The target is a DUF3870 domain-containing protein from Actinomycetes.

Target sequence: MGREIIVTGYAKMPTGTMVRALYGTLAMGARVDIETHTIIEGWASLFAPQTQKWVSELLTGRNLMSDDTEFVDRIQRDYWGSAQGAICQCYRDMVRRYRETYARQEAGSTSQHGSTPATQTGDESPMP

Starting binder sequence: SKLKDKLTPEQIERFKEIAKADDKDFQKKAVEAIKEVEKELGDPGVALAALGFVFAYRKSPKMGELILNQ

Here is the predicted structure of the unmutated complex.
Amino acid sequence: MGREIIVTGYAKMPTGTMVRALYGTLAMGARVDIETHTIIEGWASLFAPQTQKWVSELLTGRNLMSDDTEFVDRIQRDYWGSAQGAICQCYRDMVRRYRETYARQEAGSTSQHGSTPATQTGDESPMP
Amino acid sequence: SKLKDKLTPEQIERFKEIAKADDKDFQKKAVEAIKEVEKELGDPGVALAALGFVFAYRKSPKMGELILNQ
């Protein structure tokens, strides 16, 4: 079985950012080793290439279960752009979603062959 | 429902090509393609998912494939 999963996070972008109108939402995602809870690689929907690379590198190695504060601390200290708050909120949303989903997977022992088809109704727009 | 079921194979391949674009061309190409998909499908949720796919695939094809099937 694969021991890696994908988790995402979302946050509202500040008014006046370059991609505000159509994509007033910042998105973030990570491939995570579920046994160690560490990010193997991640991305954020930041178009500036050096910013995207920098944020992606900061995501690598973060632990989503421990009280790992390094990502937020580094963004708050070193990222002086208007999206600072959104980046932090996006990361916190991703951590929250990971922890909630992980807890449900561990507690959902009542039916390991849960025959609930993932009937998704196109509800892919919910943002935190 | 999976993103791959909401996009045509042609749209997916176009997004993969855009994900490979040079840094100077990436934003314009990505924004234009995502706007086209949103207009065609009338669904902002698919546009956000497509944005995530493009950034994930640009980071690594493995991440992009995982996003498509999520």
């Amino acid at each position: 079985m694969g021991r890696e999963i994908i988790v995402t996070g979302y946050a509202k972008m500040p008014t006046g950012t370059m991609v505000r109108a159509l994509y007033g939402t910042l998105a973030m995602g990570a491939r995570v080793d579920i046994e160690t809870h560490t990010i193997i690689e991640g991305w954020a929907s930041l178009f500036a290439p050096q910013t995207q690379k920098w944020v992606s590198e900061l995501l690598t190695g973060r632990n989503l279960m421990s009280d790992d504060t390094e990502f937020v601390d580094r963004i708050q200290r070193d990222y002086w752009g208007s999206a600072q708050g959104a980046i932090c909120q996006c990361y916190r949303d991703m951590v929250r979603r990971y922890r909630e989903t992980y807890a449900r997977q561990e507690a959902g022992s009542t039916s390991q062959h849960g025959s609930t088809p993932a009937t998704q109704t196109g509800d892919e727009s919910p943002m935190p | 429902s999976k993103l791959k079921d909401k996009l045509t194979p042609e749209q997916i391949e176009r997004f993969k090509e855009i994900a490979k674009a040079d840094d100077k061309d990436f934003q314009k190409k990505a924004v234009e393609a995502i706007k086209e998909v949103e207009k065609e499908l009338g669904d902002p949720g698919v546009a956000l998912a497509a944005l995530g796919f493009v950034f994930a695939y640009r980071k690594s094809p493995k991440m992009g494939e995982l996003i498509l099937n999520q």

None of these binders has been made or tested; all structures and binding outcomes are predictions.

The D23P, F26M, V46I variant is predicted to be a far worse binder than the starting design, and no reliable complex emerges. In the starting binder, Asp23 and Phe26 of helix 2 rest on the target's Pro49 and Phe47, while Val46 has no lasting contact. Proline may distort the helix and methionine gives up an aromatic pairing, but the effects cannot be separated.

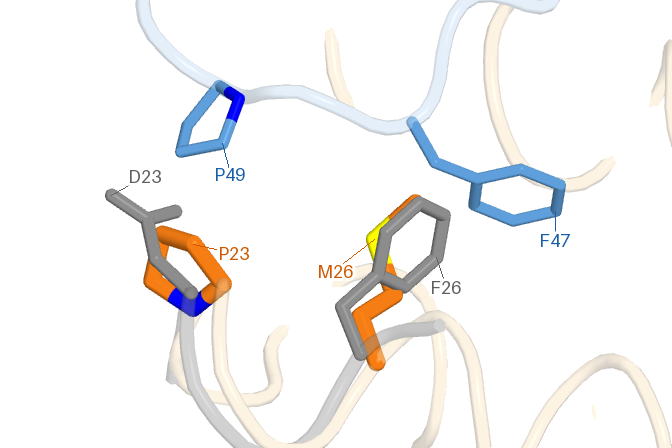
D23P and F26M, overlaid on the earlier pose near target Phe47 and Pro49, with old side chains gray, new ones orange and target residues blue. These views use one predicted model apiece and draw its polar contacts as dashes; only those that persist from model to model count as bonds in the text.

With K62T, the binder appears in the model to bind much less tightly, and its placement becomes uncertain. Lys62, in helix 4, forms a salt bridge with the target's Glu4 and lies against its similarly charged Arg31. Short, neutral threonine cannot keep that bridge, which probably matters more than relieving the repulsion.

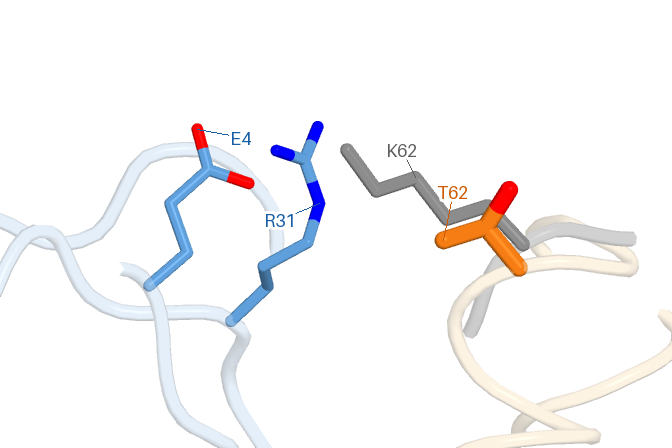
K62T beside target Glu4 and Arg31.

For Q27N, A56G and K62Y together, predicted affinity falls sharply, with no dependable binding arrangement. The binder's Gln27 and Ala56 pack against target Phe47 and Trp43, respectively, and both replacements are smaller. Tyrosine also removes the charge that pairs with target Glu4, a plausible contributor given K62T.

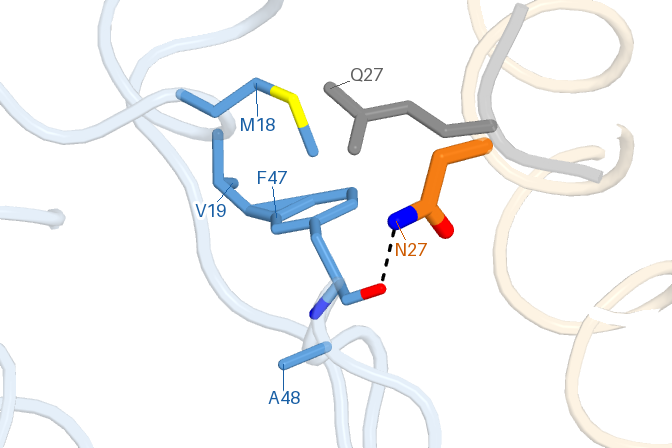
Q27N near target Met18, Val19, Phe47 and Ala48.

Relative to the starting design, F26Y, E38D and F55L greatly weaken the modelled association and leave the complex unresolved. Phe55, in binder helix 3, covers target Trp43, Ser45, Leu46 and Phe47, a patch leucine may fill poorly. The variant also adds a hydroxyl near target Phe47 and shortens Glu38, which only grazes target Leu22.

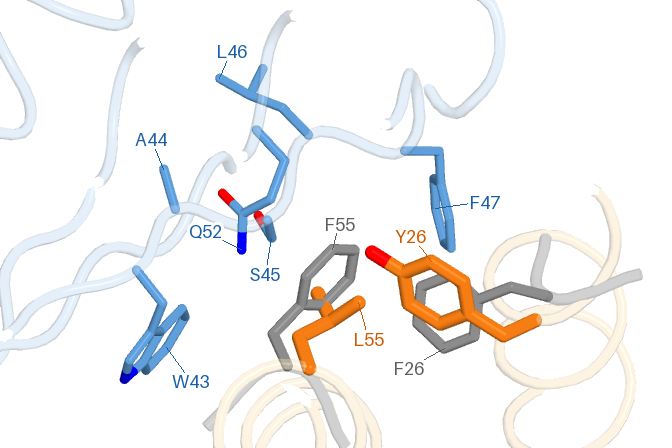
F55L and F26Y, overlaid on the earlier pose near target Trp43, Ser45, Leu46 and Phe47.

The D43N, L66R variant is expected to be a much poorer binder than the starting design, and it finds no convincing position on the target. The binder's loop residue Asp43 has no stable contact, whereas Leu66 packs against target Ile6 and Arg31. Arginine there would put a positive charge beside another, a likely but unisolated cause.

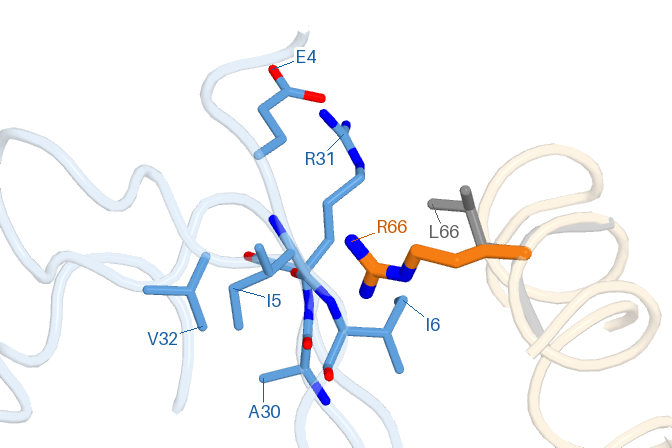
L66R, overlaid on the earlier pose near target Ile6 and Arg31.

With I67F, the binder appears in the model to bind more tightly. Ile67 of helix 4 only brushes target Ile6 and Thr8, while the larger ring packs against Thr8 and Trp43, probably filling space over the target's strands. Elsewhere, binder Ile34 and Leu51 gain contact with target Leu22, and Glu38 hydrogen-bonds to target Tyr23. This becomes the best design so far.

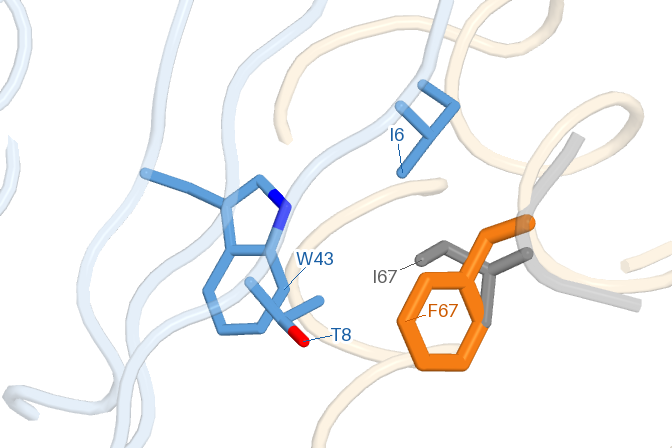
I67F beside target Ile6, Thr8 and Trp43.

For Q27L, P44L and Q70M, predicted affinity drops far below that of the best design so far, and no trustworthy complex forms. Binder Gln27 lies on target Phe47, Pro44 skims target Tyr23, and Gln70 hydrogen-bonds to the backbone of target Ile6. Methionine cannot reproduce that side-chain bond, though any of these hydrophobic replacements could be responsible.

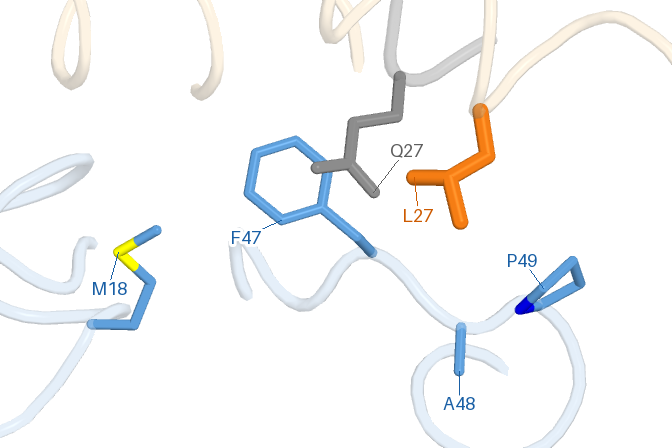
Q27L near target Met18, Phe47, Ala48 and Pro49.

Relative to the best design so far, D23G, S60A and L66G severely weaken the predicted association, leaving the binder without a settled position. They remove the side chains that meet target Pro49, Ile6 and Arg31, along with the Ser60 hydroxyl that bonds to target Glu41. The glycines may also loosen their helices.

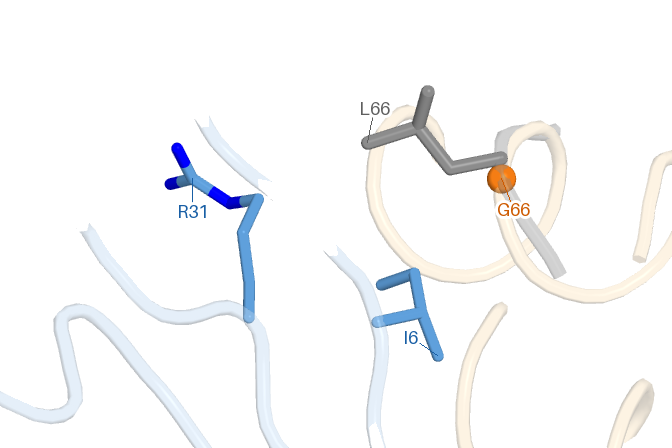
L66G, overlaid on the earlier pose near target Ile6 and Arg31.

The P44Y, S60T, M63Q variant is predicted to bind far worse than the best design so far, with no credible docking. Met63 of helix 4 nestles among target Ile6, Gly29, Ala30, Arg31, Glu41 and Trp43, where polar glutamine may fit badly. Added bulk near target Tyr23 and a branched residue at the binder's hydrogen bond to target Glu41 could also contribute.

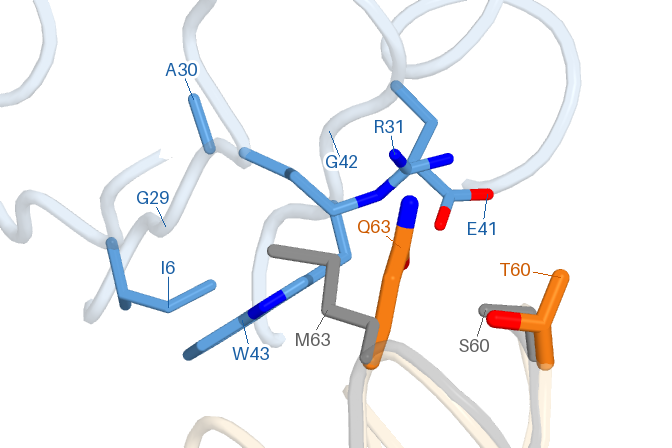
M63Q and S60T, overlaid on the earlier pose near target Arg31, Glu41 and Trp43.

With K62M, the binder appears in the model to bind much less tightly. Methionine loses the salt bridge to target Glu4 and hardly reaches target Arg31, while binder Met63 loses contact with target Gly29. Since methionine is about as long as lysine, this result and K62T point to the charge as important.

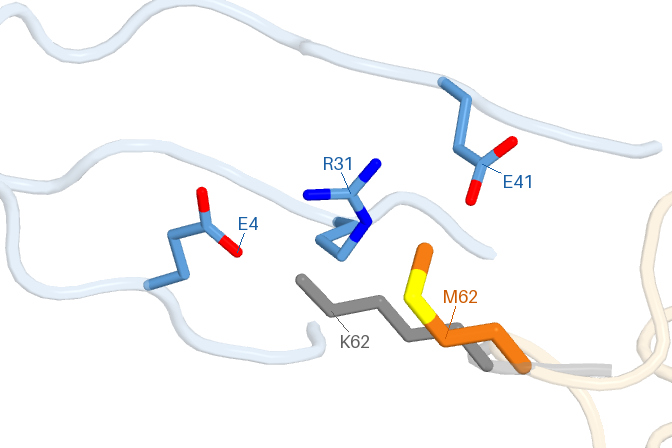
K62M near target Glu4, Arg31 and Glu41.

For F55W, predicted affinity is greatly diminished, and the bound arrangement is no longer reliable. In the best design so far, Phe55 fits against target Trp43, Ser45, Leu46, Phe47 and Gln52. Tryptophan is also aromatic, so the loss suggests a site that is selective about size and shape.

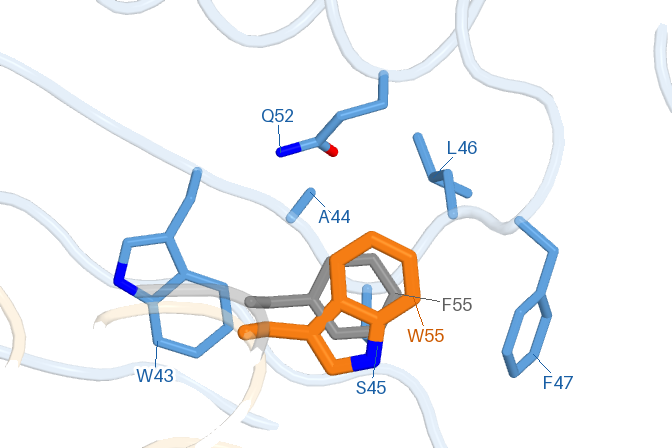
F55W near target Trp43, Ser45, Leu46, Phe47 and Gln52.

Relative to the best design so far, L48I, A56Y and Q70L markedly weaken the computed association and yield no well-defined complex. Binder Leu48 contacts target Tyr10 and Thr25, and isoleucine changes its shape. Tyrosine may crowd target Trp43 where Ala56 fits, and leucine cannot keep Gln70's hydrogen bond to the target backbone. The individual costs are unknown.

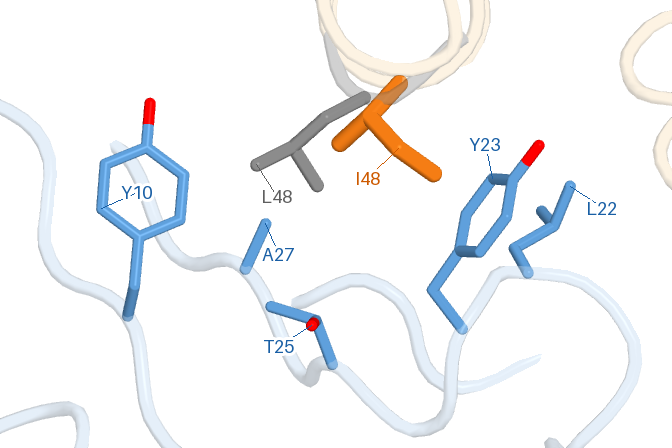
L48I, overlaid on the earlier pose near target Tyr10 and Thr25.

The G45E, G52E variant is predicted to be a better binder than the best design so far. Gly52 of helix 3 scarcely meets target Trp43, whereas Glu52 hydrogen-bonds to target Tyr10 and packs against Tyr10, Ala27 and Trp43. Position 45 has no steady contact before or after, although replacing either glycine may stabilize the helix. Binder Ile34 and Glu38 lose their contacts with target Leu22 and Tyr23. Both mutations are carried forward.

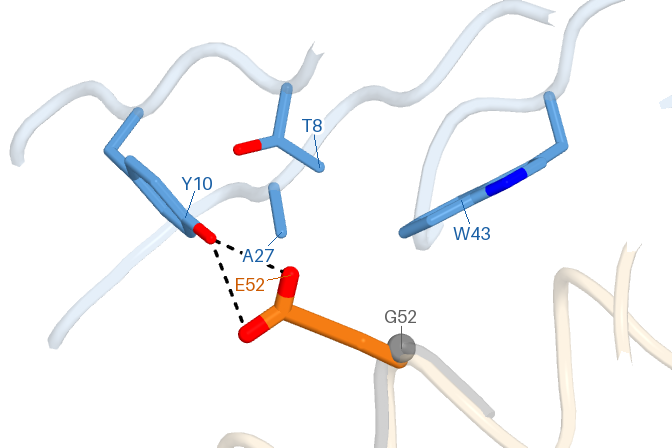
G52E beside target Thr8, Tyr10, Ala27 and Trp43.

With Q27E, P44E and L48F, the binder appears in the model to bind more tightly. Leu48 by now only grazes target Tyr10 and Thr25, but Phe48 packs on both and on Tyr23 and Ala27, a surface that plausibly suits a broad ring. Binder Glu44 reaches target Tyr23, which Pro44 no longer holds. Glu27 keeps the contact with target Phe47, though binder Ala30 loses it. The mutations are kept, with the credit undivided.

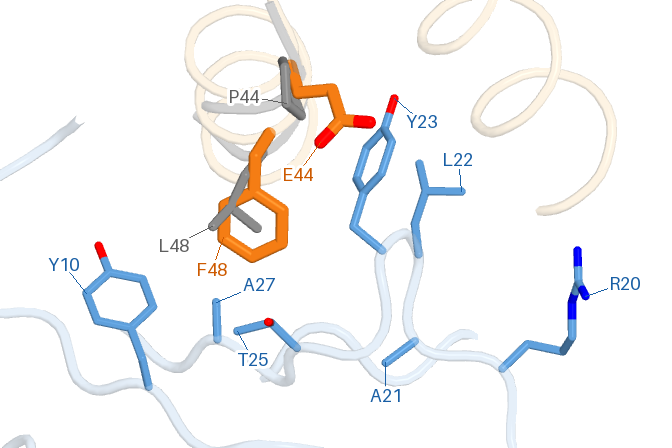
L48F and P44E near target Tyr10, Tyr23, Thr25 and Ala27.

For M63Y, predicted affinity falls steeply from the best design so far. Tyrosine keeps methionine's contacts with target Arg31, Glu41 and Trp43 and adds a hydrogen bond to Glu41, but loses Ala30. Binder Glu52 and Phe55 lose target Trp43, and Lys59 loses target Gly42, while binder Ala30 regains Phe47. The rigid ring seems to disturb neighboring packing more than the new bond repays.

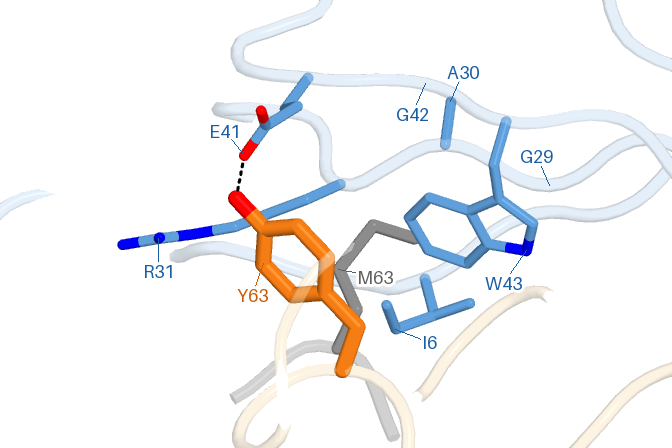
M63Y near target Ala30, Arg31, Glu41 and Trp43.

Relative to the best design so far, E45Y leaves the predicted association essentially unchanged. Glu45 has no steady partner, while tyrosine touches Met127 near the target's C-terminus, and binder Lys59 loses target Trp43. A contact with a possibly flexible tail may be worth little. Glu45 stays.

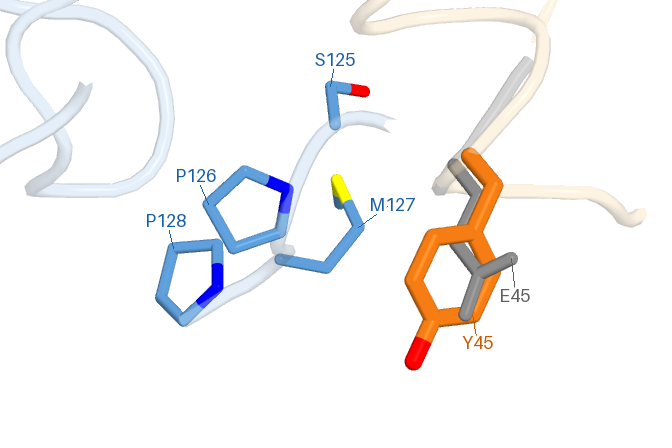
E45Y near target Ser125, Pro126, Met127 and Pro128.

The V31I, E44L, F55T variant is predicted to be a far worse binder than the best design so far. Binder Ile31 and Leu44 preserve the contacts with target Phe47 and Tyr23. Thr55 hydrogen-bonds to target Trp43 and touches Ser45, but gives up the ring's packing on Trp43, Leu46 and Phe47. Binder Leu51 gains target Ser45 and Phe47, Glu52 loses Trp43, and Lys59 trades packing on Glu41 and Gly42 for a salt bridge to Glu41. Losing Phe55 is the likeliest cause, though it is not isolated.

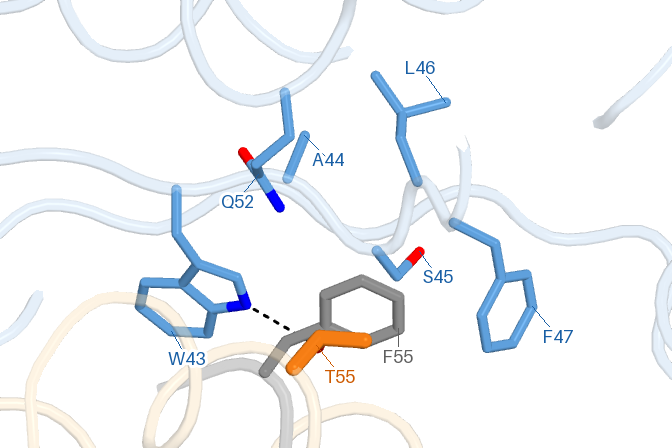
F55T near target Trp43, Ser45, Leu46 and Phe47.

The best design overall carries Q27E, P44E, G45E, L48F, G52E and I67F. It is predicted to bind far better than the starting design, with a confidently modelled interface.

Final binder sequence: SKLKDKLTPEQIERFKEIAKADDKDFEKKAVEAIKEVEKELGDEEVAFAALEFVFAYRKSPKMGELFLNQ

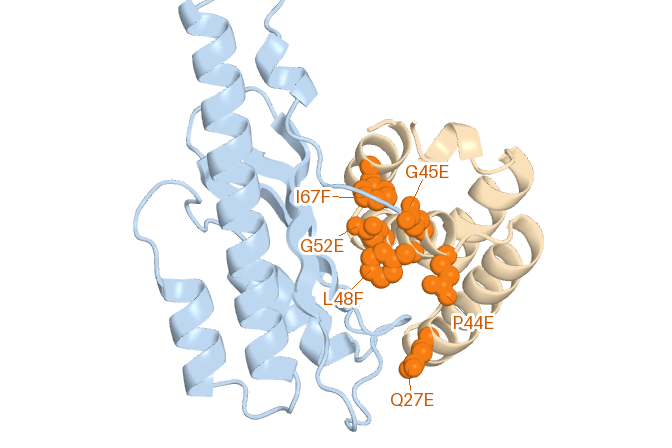
The final complex, with the target pale blue, the binder pale orange and the side chains that differ from the start as orange spheres.

Against this target, the predictions favor close packing around its Trp43 and Phe47, supported by a salt bridge to its Glu4. Single mutations give the clearest evidence: the binder does best with phenylalanine at 55, flexible methionine at 63 and positively charged lysine at 62. Phenylalanine at 67 also helps, although its direct contacts do not persist in the final model.

Combined mutations support an aromatic ring at 48 and glutamates at 44 and 52, facing the target's Tyr10, Tyr23 and Trp43. The binder's Phe26, Glu27 and Val31 cover target Phe47, while small Ala56, hydrogen-bonding Ser60 and hydrophobic Leu66 are worth keeping on less direct evidence. Position 45 accepts glutamate or tyrosine. The predictions argue against neutralizing 62, enlarging 55 or 63 and, more tentatively, shrinking 55 or putting glycine in the contacting helices.